# Mutating a minibinder against ribose 5-phosphate isomerase B

The target is bacterial ribose 5-phosphate isomerase B.

Target sequence: MKIAIASDHGGFELKELIKEYLQKDFKLDVIDFGTNSTEAVDYPDFAFLVADAVCTKKADKGIMIDSIGIASAMVANKFPGIRAAVCNDLYSANSSKAHNNANVLTMGAKLIGIGLAKEIVKVWLETEFEVRHQSRIDKITRIERCFKS

Starting binder sequence: MTEEQRERIEEVFLKLVTASTQEEAVKYRNELLRAIRQVLQGGGLSEEAVAELNFRVLMLSGGGYVEKPPEELMEELREIIDEVEEKQNQ

In silico complex, binder last:
């Protein structure tokens, strides 16, 4: 499994720790799109790269970390086939996968520390989609197709 | 955009798509984003045109993870720049 990861400057430090966690504890192949310091950047450029990587199958899943996670999910959800979920707790991490088949996770570095972030990522990666919910996913896909221009 | 701005974007883009490590790719990607944003500083392009350029250049680069020859990518980059400027001038 290949993971695309990125952050803005606010999420930089947490993103580096999560990248290490994915590589060492899960032995996953990780594509890091940056940022590479705490120097200010624009989060849409990075959320864009993660969503594009998942959308075009360069990665299987994506993780984007900004201050709260909300804005990055808004960006990612503009991409066809992307189901980005803001998960700043374990319940939403589980539900986003089990019920909604999320393929992009966003988290807020101002809201969670490394311990909780690792647990969120673990739950999110290990939780399998429950196929009984597929019909609702299909409705999301249909809405997307209707309004794509 | 000025000739200097264009040359900077082309130079950094080439470094990005030929980067040998993810660390280098991230570095040059950030440099590329800054170079594109600097076009707002006397480059003769509107904010909308610079945003269009930013979007298309990021798409072309694939974040430095692209399986096209660098020569082909550079040709496509030049086409994007020409198209954005041509559209702006109409």
């Amino acid at each position: 499994m290949k993971i695309a990861i990125a952050s803005d400057h606010g999420g930089f430090e947490l993103k580096e720790l999560i990248k290490e966690y994915l590589q060492k504890d899960f032995k996953l192949d990780v594509i890091d799109f940056g940022t590479n310091s705490t120097e200010a950047v624009d989060y849409p450029d990075f959320a864009f790269l993660v969503a594009d990587a998942v959308c075009t199958k360069k990665a299987d899943k994506g993780i984007m970390i900004d201050s709260i996670g909300i804005a990055s999910a808004m960006v990612a959800n503009k991409f066809p086939g992307i189901r980005a979920a803001v998960c700043n707790d374990l319940y939403s991490a589980n539900s986003s996968k089990a019920h909604n088949n999320a393929n992009v996770l966003t988290m807020g570095a101002k809201l969670i520390g490394i311990g909780l972030a690792k647990e969120i990522v673990k739950v999110w990666l290990e939780t399998e989609f429950e196929v009984r919910h597929q019909s609702r996913i299909d409705k999301i896909t249909r809405i997307e197709r209707c309004f794509k221009s | 955009m000025t000739e200097e701005q264009r040359e900077r974007i082309e130079e950094v883009f080439l470094k990005l798509v030929t980067a040998s490590t993810q660390e280098e790719a991230v570095k040059y990607r950030n440099e590329l984003l800054r170079a594109i944003r600097q076009v707002l500083q006397g480059g003769g392009l509107s904010e909308e045109a610079v945003a269009e350029l930013n979007f298309r250049v990021l798409m072309l680069s694939g974040g430095g993870y692209v399986e096209k020859p660098p020569e082909e990518l550079m040709e496509e980059l030049r086409e994007i720049i020409d198209e954005v400027e041509e559209k702006q001038n109409q």

All structures and binding outcomes described here are computed predictions rather than measurements.

## 1. Q22→M

Q22→M is predicted to be unfavorable for binding compared with the starting design, our initial baseline. Q22 sits in the binder's second helix and hydrogen-bonds to the backbone of target strand residues V30 and D32. Methionine has a similar length but lacks the amide that makes those bonds, which probably explains the loss. The variant cannot be placed reliably on the target, so its own contacts are unknown.

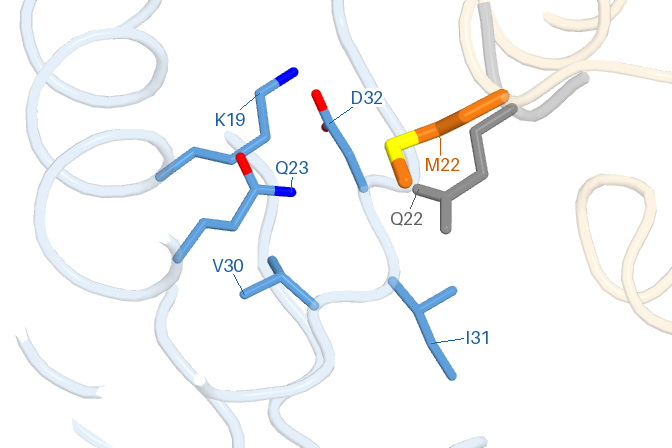
Q22→M, with the old side chain in gray, the new one in orange, and target residues K19, Q23, V30, I31 and D32 in blue. Only one of the repeated predictions is pictured each time, with dashes for its possible hydrogen bonds; the text counts only contacts that most of the models share.

## 2. L58→E

The L58→E variant is predicted to bind the target far less avidly than the baseline. L58, in the binder's third helix, rests against D45 and F48 on a target helix. The variant's binding geometry is uncertain, but the chemistry suggests a double cost: glutamate offers less nonpolar surface to the F48 ring and brings a negative charge close to D45.

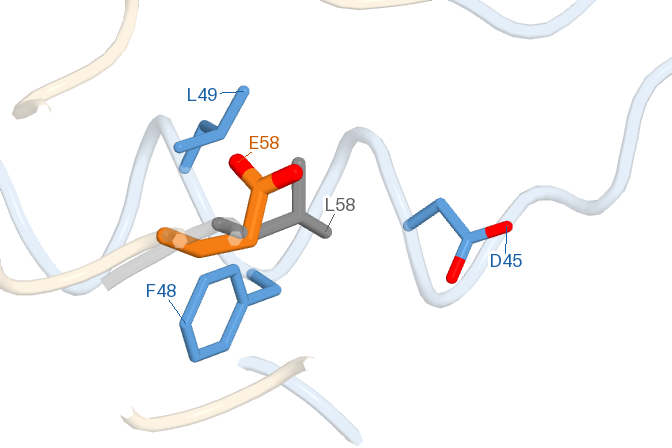
L58→E beside target residues D45, F48 and L49.

## 3. R37→D

R37→D in the binder is expected to lower affinity for the target sharply. In the baseline, R37 reaches from helix 2 to form a salt bridge with D42 in a target loop. Aspartate is shorter and carries the opposite charge, so it probably replaces attraction with repulsion, although the modelled complex is too uncertain to show this.

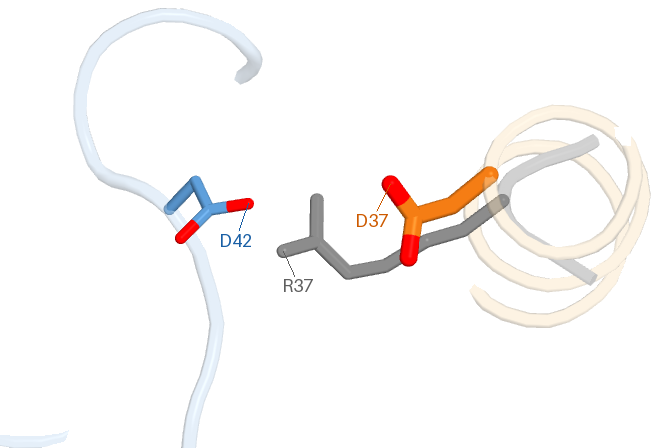
R37→D with target residue D42.

## 4. A49→L

According to the prediction, the A49→L variant binds the target about as well as the baseline. Binder position 49 lies in helix 3, and neither alanine nor leucine makes a consistent contact with the target from there. The added hydrophobic surface apparently has no partner to meet. The mutation is not carried forward.

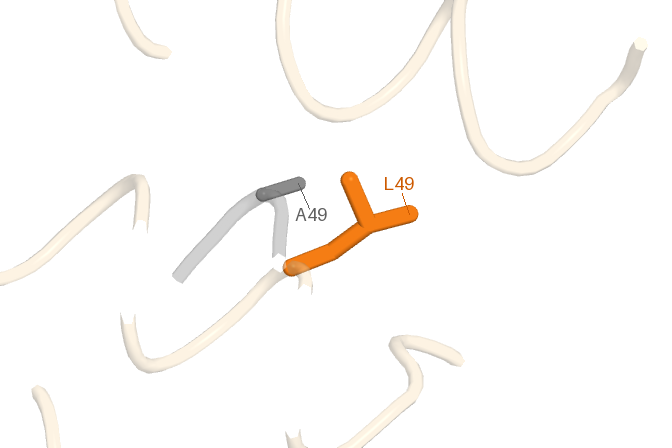
A49→L, with no target residue near enough to be drawn.

## 5. Q22→I

The predicted effect of Q22→I on binding is strongly unfavorable. Isoleucine's side chain cannot reproduce glutamine's hydrogen bonds to the backbone of target V30 and D32, and no dependable bound arrangement emerges. Branching close to the backbone also makes isoleucine less adaptable within a helix, which may add to the cost of the missing amide.

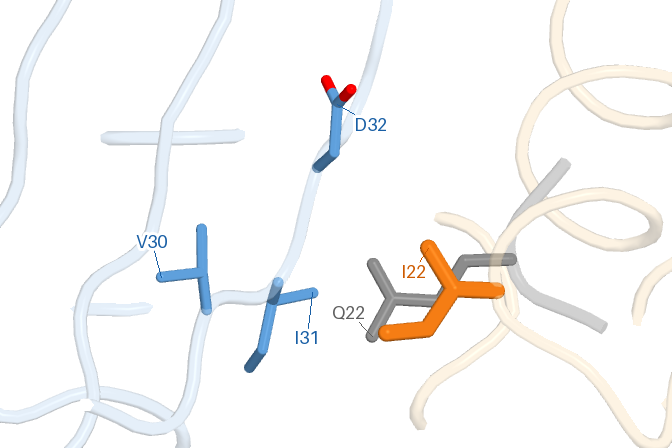
Q22→I beside target residues V30, I31 and D32.

## 6. N30→Y

The N30→Y variant is expected to bind less avidly than the baseline. N30, in binder helix 2, hydrogen-bonds to T35 and N36 in a target loop. Tyrosine can form hydrogen bonds too, but its hydroxyl sits at the far end of a large ring and probably overshoots partners that suit a short amide. Where the ring would settle is unclear, since the variant's placement is unreliable.

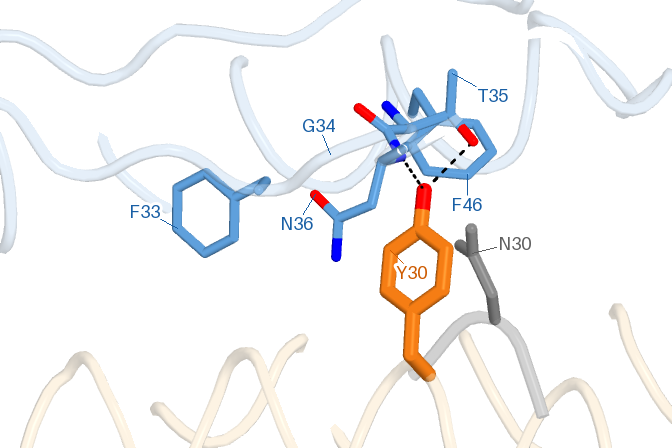
N30→Y among target residues F33, G34, T35, N36 and F46.

## 7. R37→W

R37→W is expected to reduce affinity greatly. Tryptophan is large, like arginine, but has no charge with which to keep the salt bridge to target D42, and the prediction yields no trustworthy complex. Taken with R37→D, this suggests that the position depends on positive charge and that bulk is no substitute.

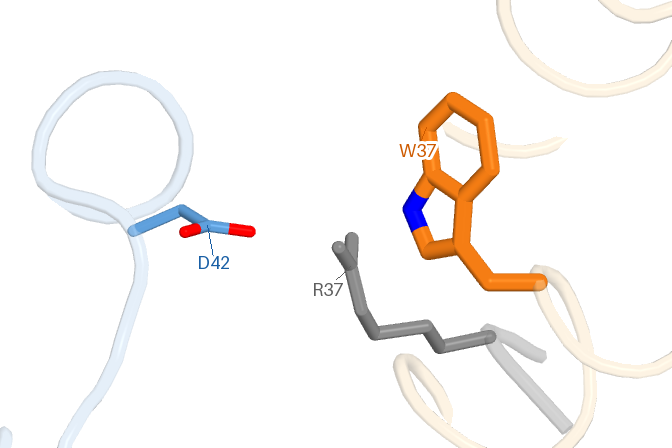
R37→W with target residue D42.

## 8. Q22→L

According to the prediction, the Q22→L variant binds far worse than the baseline. Its position on the target is unresolved, but leucine has no polar group to offer the backbone of target V30 and D32. Leucine is very comfortable in helices, so lost hydrogen bonding is a likelier common cause at position 22 than a strained helix.

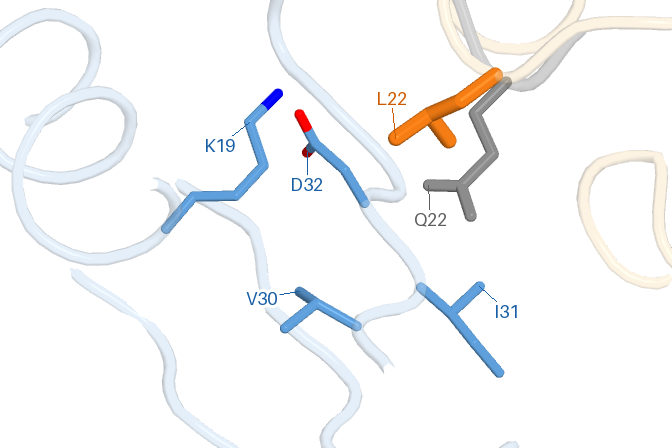
Q22→L laid onto the baseline's pose, with target residues K19, V30, I31 and D32.

## 9. Q22→R

Q22→R is computed to be highly unfavorable for binding. Glutamine's amide can both donate and accept hydrogen bonds, which suits the backbone groups of target V30 and D32. Arginine's side chain is longer, charged and only a donor. The variant gives no reliable contacts to inspect, but polarity alone seems insufficient here.

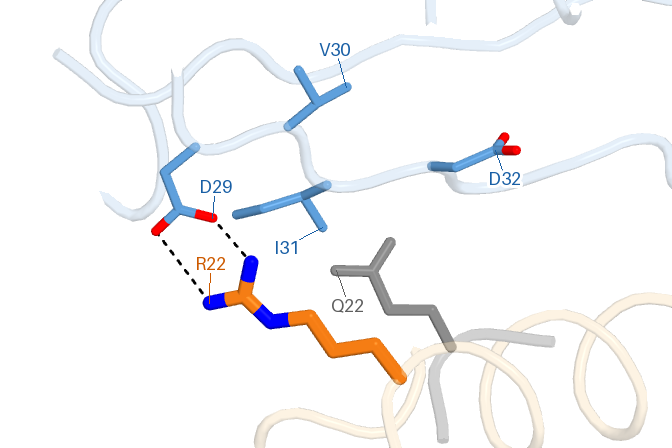
Q22→R beside target residues D29, V30, I31 and D32.

## 10. R29→L

The R29→L variant is predicted to bind far more avidly than the baseline. R29, in binder helix 2, hydrogen-bonds to the backbone of target F33 and lies against target F33 and L49. Leucine keeps only the L49 contact, while elsewhere binder loop residue Y65 gains a backbone hydrogen bond to target K58.

A plausible reading is that fitting a long, charged side chain into this hydrophobic patch costs more than its hydrogen bond repays. R29→L is carried forward as the new baseline.

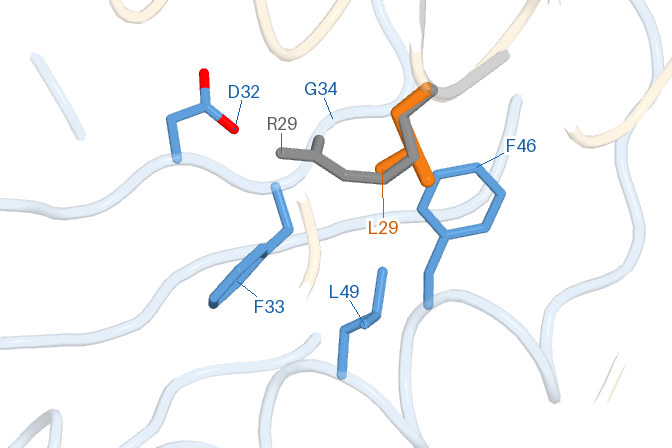
R29→L among target residues D32, F33, G34, F46 and L49.

## 11. L29→N

L29→N in the binder is expected to raise affinity further. Leucine leans on target L49, whereas asparagine only grazes target F33, F46 and L49, so the contacts do not explain the gain. Perhaps a compact, neutral residue lets the surrounding interface settle more easily. The baseline now carries N29.

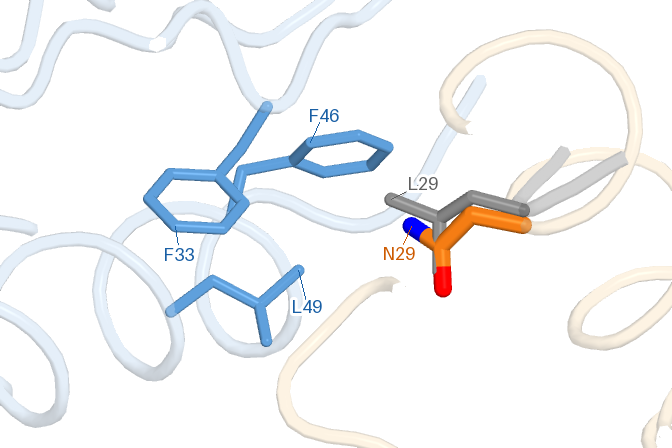
L29→N beside target residues F33, F46 and L49.

## 12. Q22→V

According to the prediction, the Q22→V variant binds much worse than the baseline. In this baseline, Q22 rests against target I31 as well as hydrogen-bonding to the backbone of V30 and D32. Valine loses these interactions and merely brushes D32. It appears both too short and too nonpolar to engage the strand.

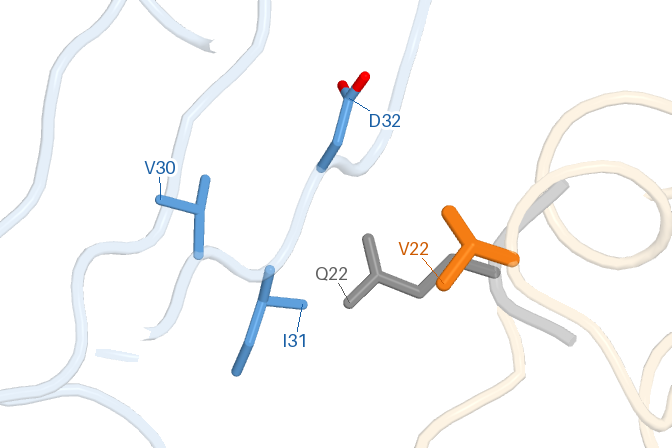
Q22→V beside target residues V30, I31 and D32.

## 13. L58→K

The predicted effect of L58→K is strongly unfavorable. Binder L58 now sits against target D45, F48 and L49. Lysine still touches D45 and F48 and even adds a salt bridge to D45, but it loses L49. That ion pair probably cannot pay for poorer packing and for stripping water from a charged group. Together with L58→E, this suggests that neither charge suits the site.

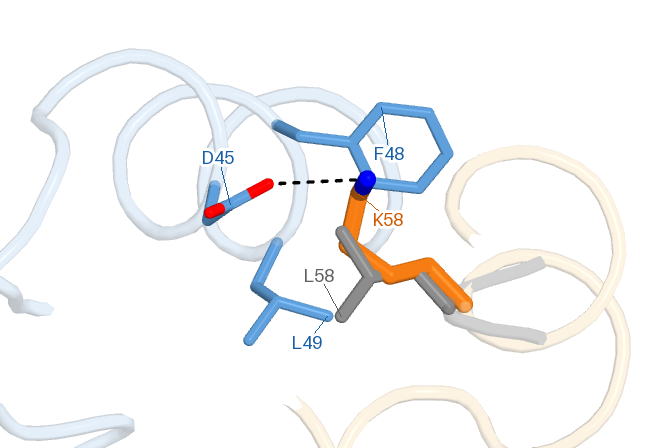
L58→K beside target residues D45, F48 and L49.

## 14. V26→G

The V26→G variant is predicted to bind less avidly than the baseline. V26, in binder helix 2, fits against target loop residues F33, G34 and N36. Glycine has no side chain and keeps only a faint contact with N36. Lost packing is the likely cause, and glycine's flexibility may also loosen the helix.

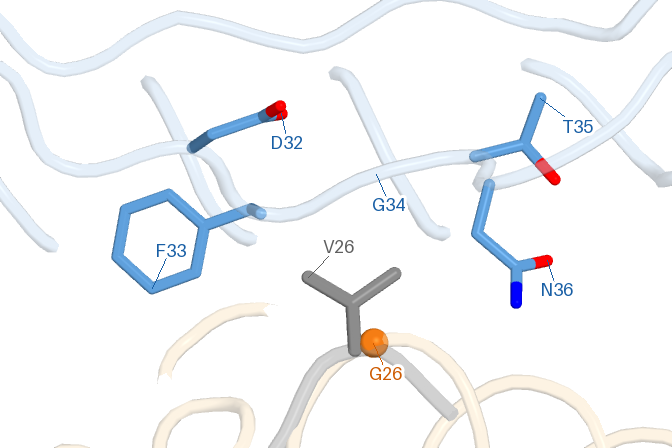
V26→G beside target residues D32, F33, G34, T35 and N36.

## 15. N29→D

N29→D is expected to cause a large drop in affinity. N29 lies at the edge of contact with target F33, F46 and L49, and with aspartate there the binder has no well-defined placement. The two side chains are almost the same shape, which points to charge as the cause. A carboxylate is probably costly beside these hydrophobic residues, on a target face that is already acidic.

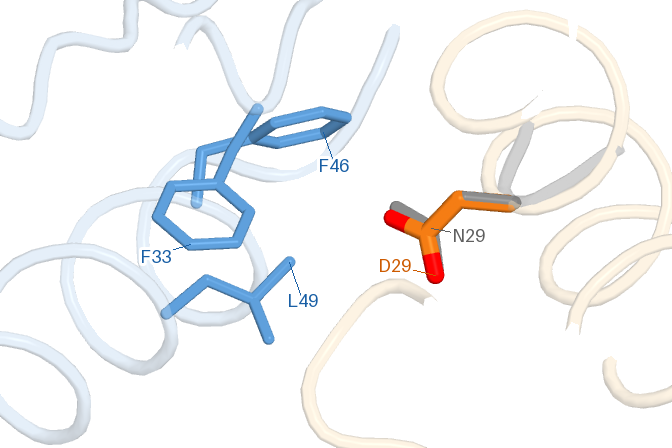
N29→D laid onto the baseline's pose, with target residues F33, F46 and L49.

## 16. M59→R

According to the prediction, the M59→R variant binds better than the baseline. M59, in binder helix 3, lies against target F48. Arginine preserves that contact and adds a salt bridge to target D52, while binder F55 gains a contact with target P44.

Arginine seems to suit this border between nonpolar and acidic surface because it can lie along the ring while presenting its charged tip to the aspartate. Unlike L58→K, this mutation adds an ion pair without giving up a packing partner. R59 joins N29 in the baseline.

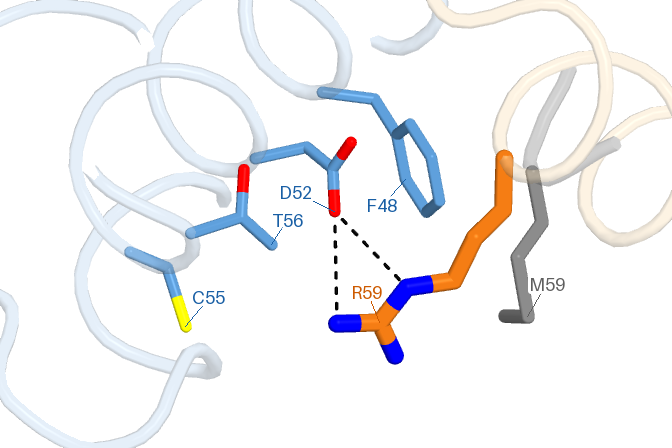
M59→R among target residues F48, D52, C55 and T56.

## 17. L58→W

L58→W is computed to be very unfavorable for binding. Tryptophan keeps leucine's contacts with target D45, F48 and L49 and adds a hydrogen bond to the D45 backbone. The losses appear elsewhere: binder N54 no longer hydrogen-bonds to target D45, binder F55 leaves target P44, and binder Q22 loses its packing against target D32. The bulky ring probably shifts the binder enough to disturb both contacting helices, so the baseline keeps L58.

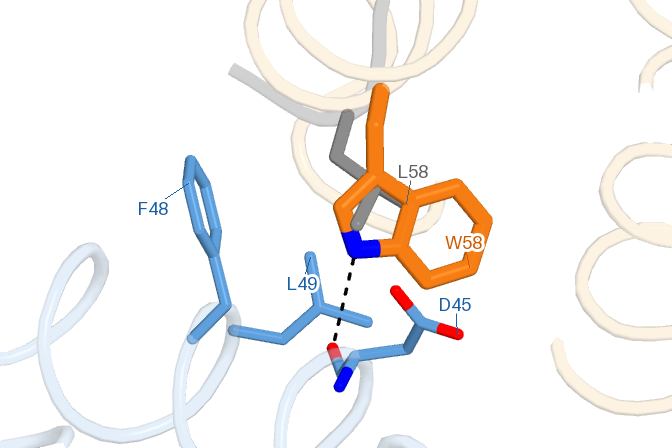
L58→W beside target residues D45, F48 and L49.

## The final design and what the target wants

The best design in the series carries R29→N + M59→R. It is predicted to bind far better than the starting design, and its interface is modelled with confidence.

Final binder sequence: MTEEQRERIEEVFLKLVTASTQEEAVKYNNELLRAIRQVLQGGGLSEEAVAELNFRVLRLSGGGYVEKPPEELMEELREIIDEVEEKQNQ

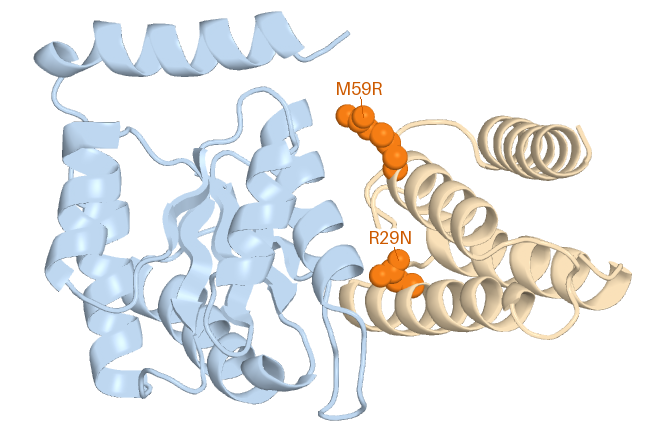
The whole final complex, with the target in pale blue, the binder in pale orange, and the mutated side chains N29 and R59 as orange spheres.

Along binder helix 2, the predictions favor side chains closely matched to the target's strand and loops. These are glutamine at 22 for the backbone of V30 and D32, a small hydrophobic residue such as valine at 26 for F33, G34 and N36, a short amide at 30 for T35 and N36, and a positive charge at 37 for D42. At binder position 29, beside target F33, F46 and L49, they favor a compact, uncharged residue, with asparagine the best of those tried.

Along helix 3, they favor a medium-sized hydrophobic residue, leucine, at 58 against target D45, F48 and L49, and arginine at 59 to reach both F48 and D52. Binder L33, N54, F55 and Y65 also contact the target in the final model, but no variant tests them.

The predictions argue against replacing the amides at 22 and 30, removing the side chain at 26 or the positive charge at 37, placing charge at 29 or 58, and crowding 58 with a large ring. They favor a new salt bridge or hydrogen bond when the packing and polar contacts already in place survive it.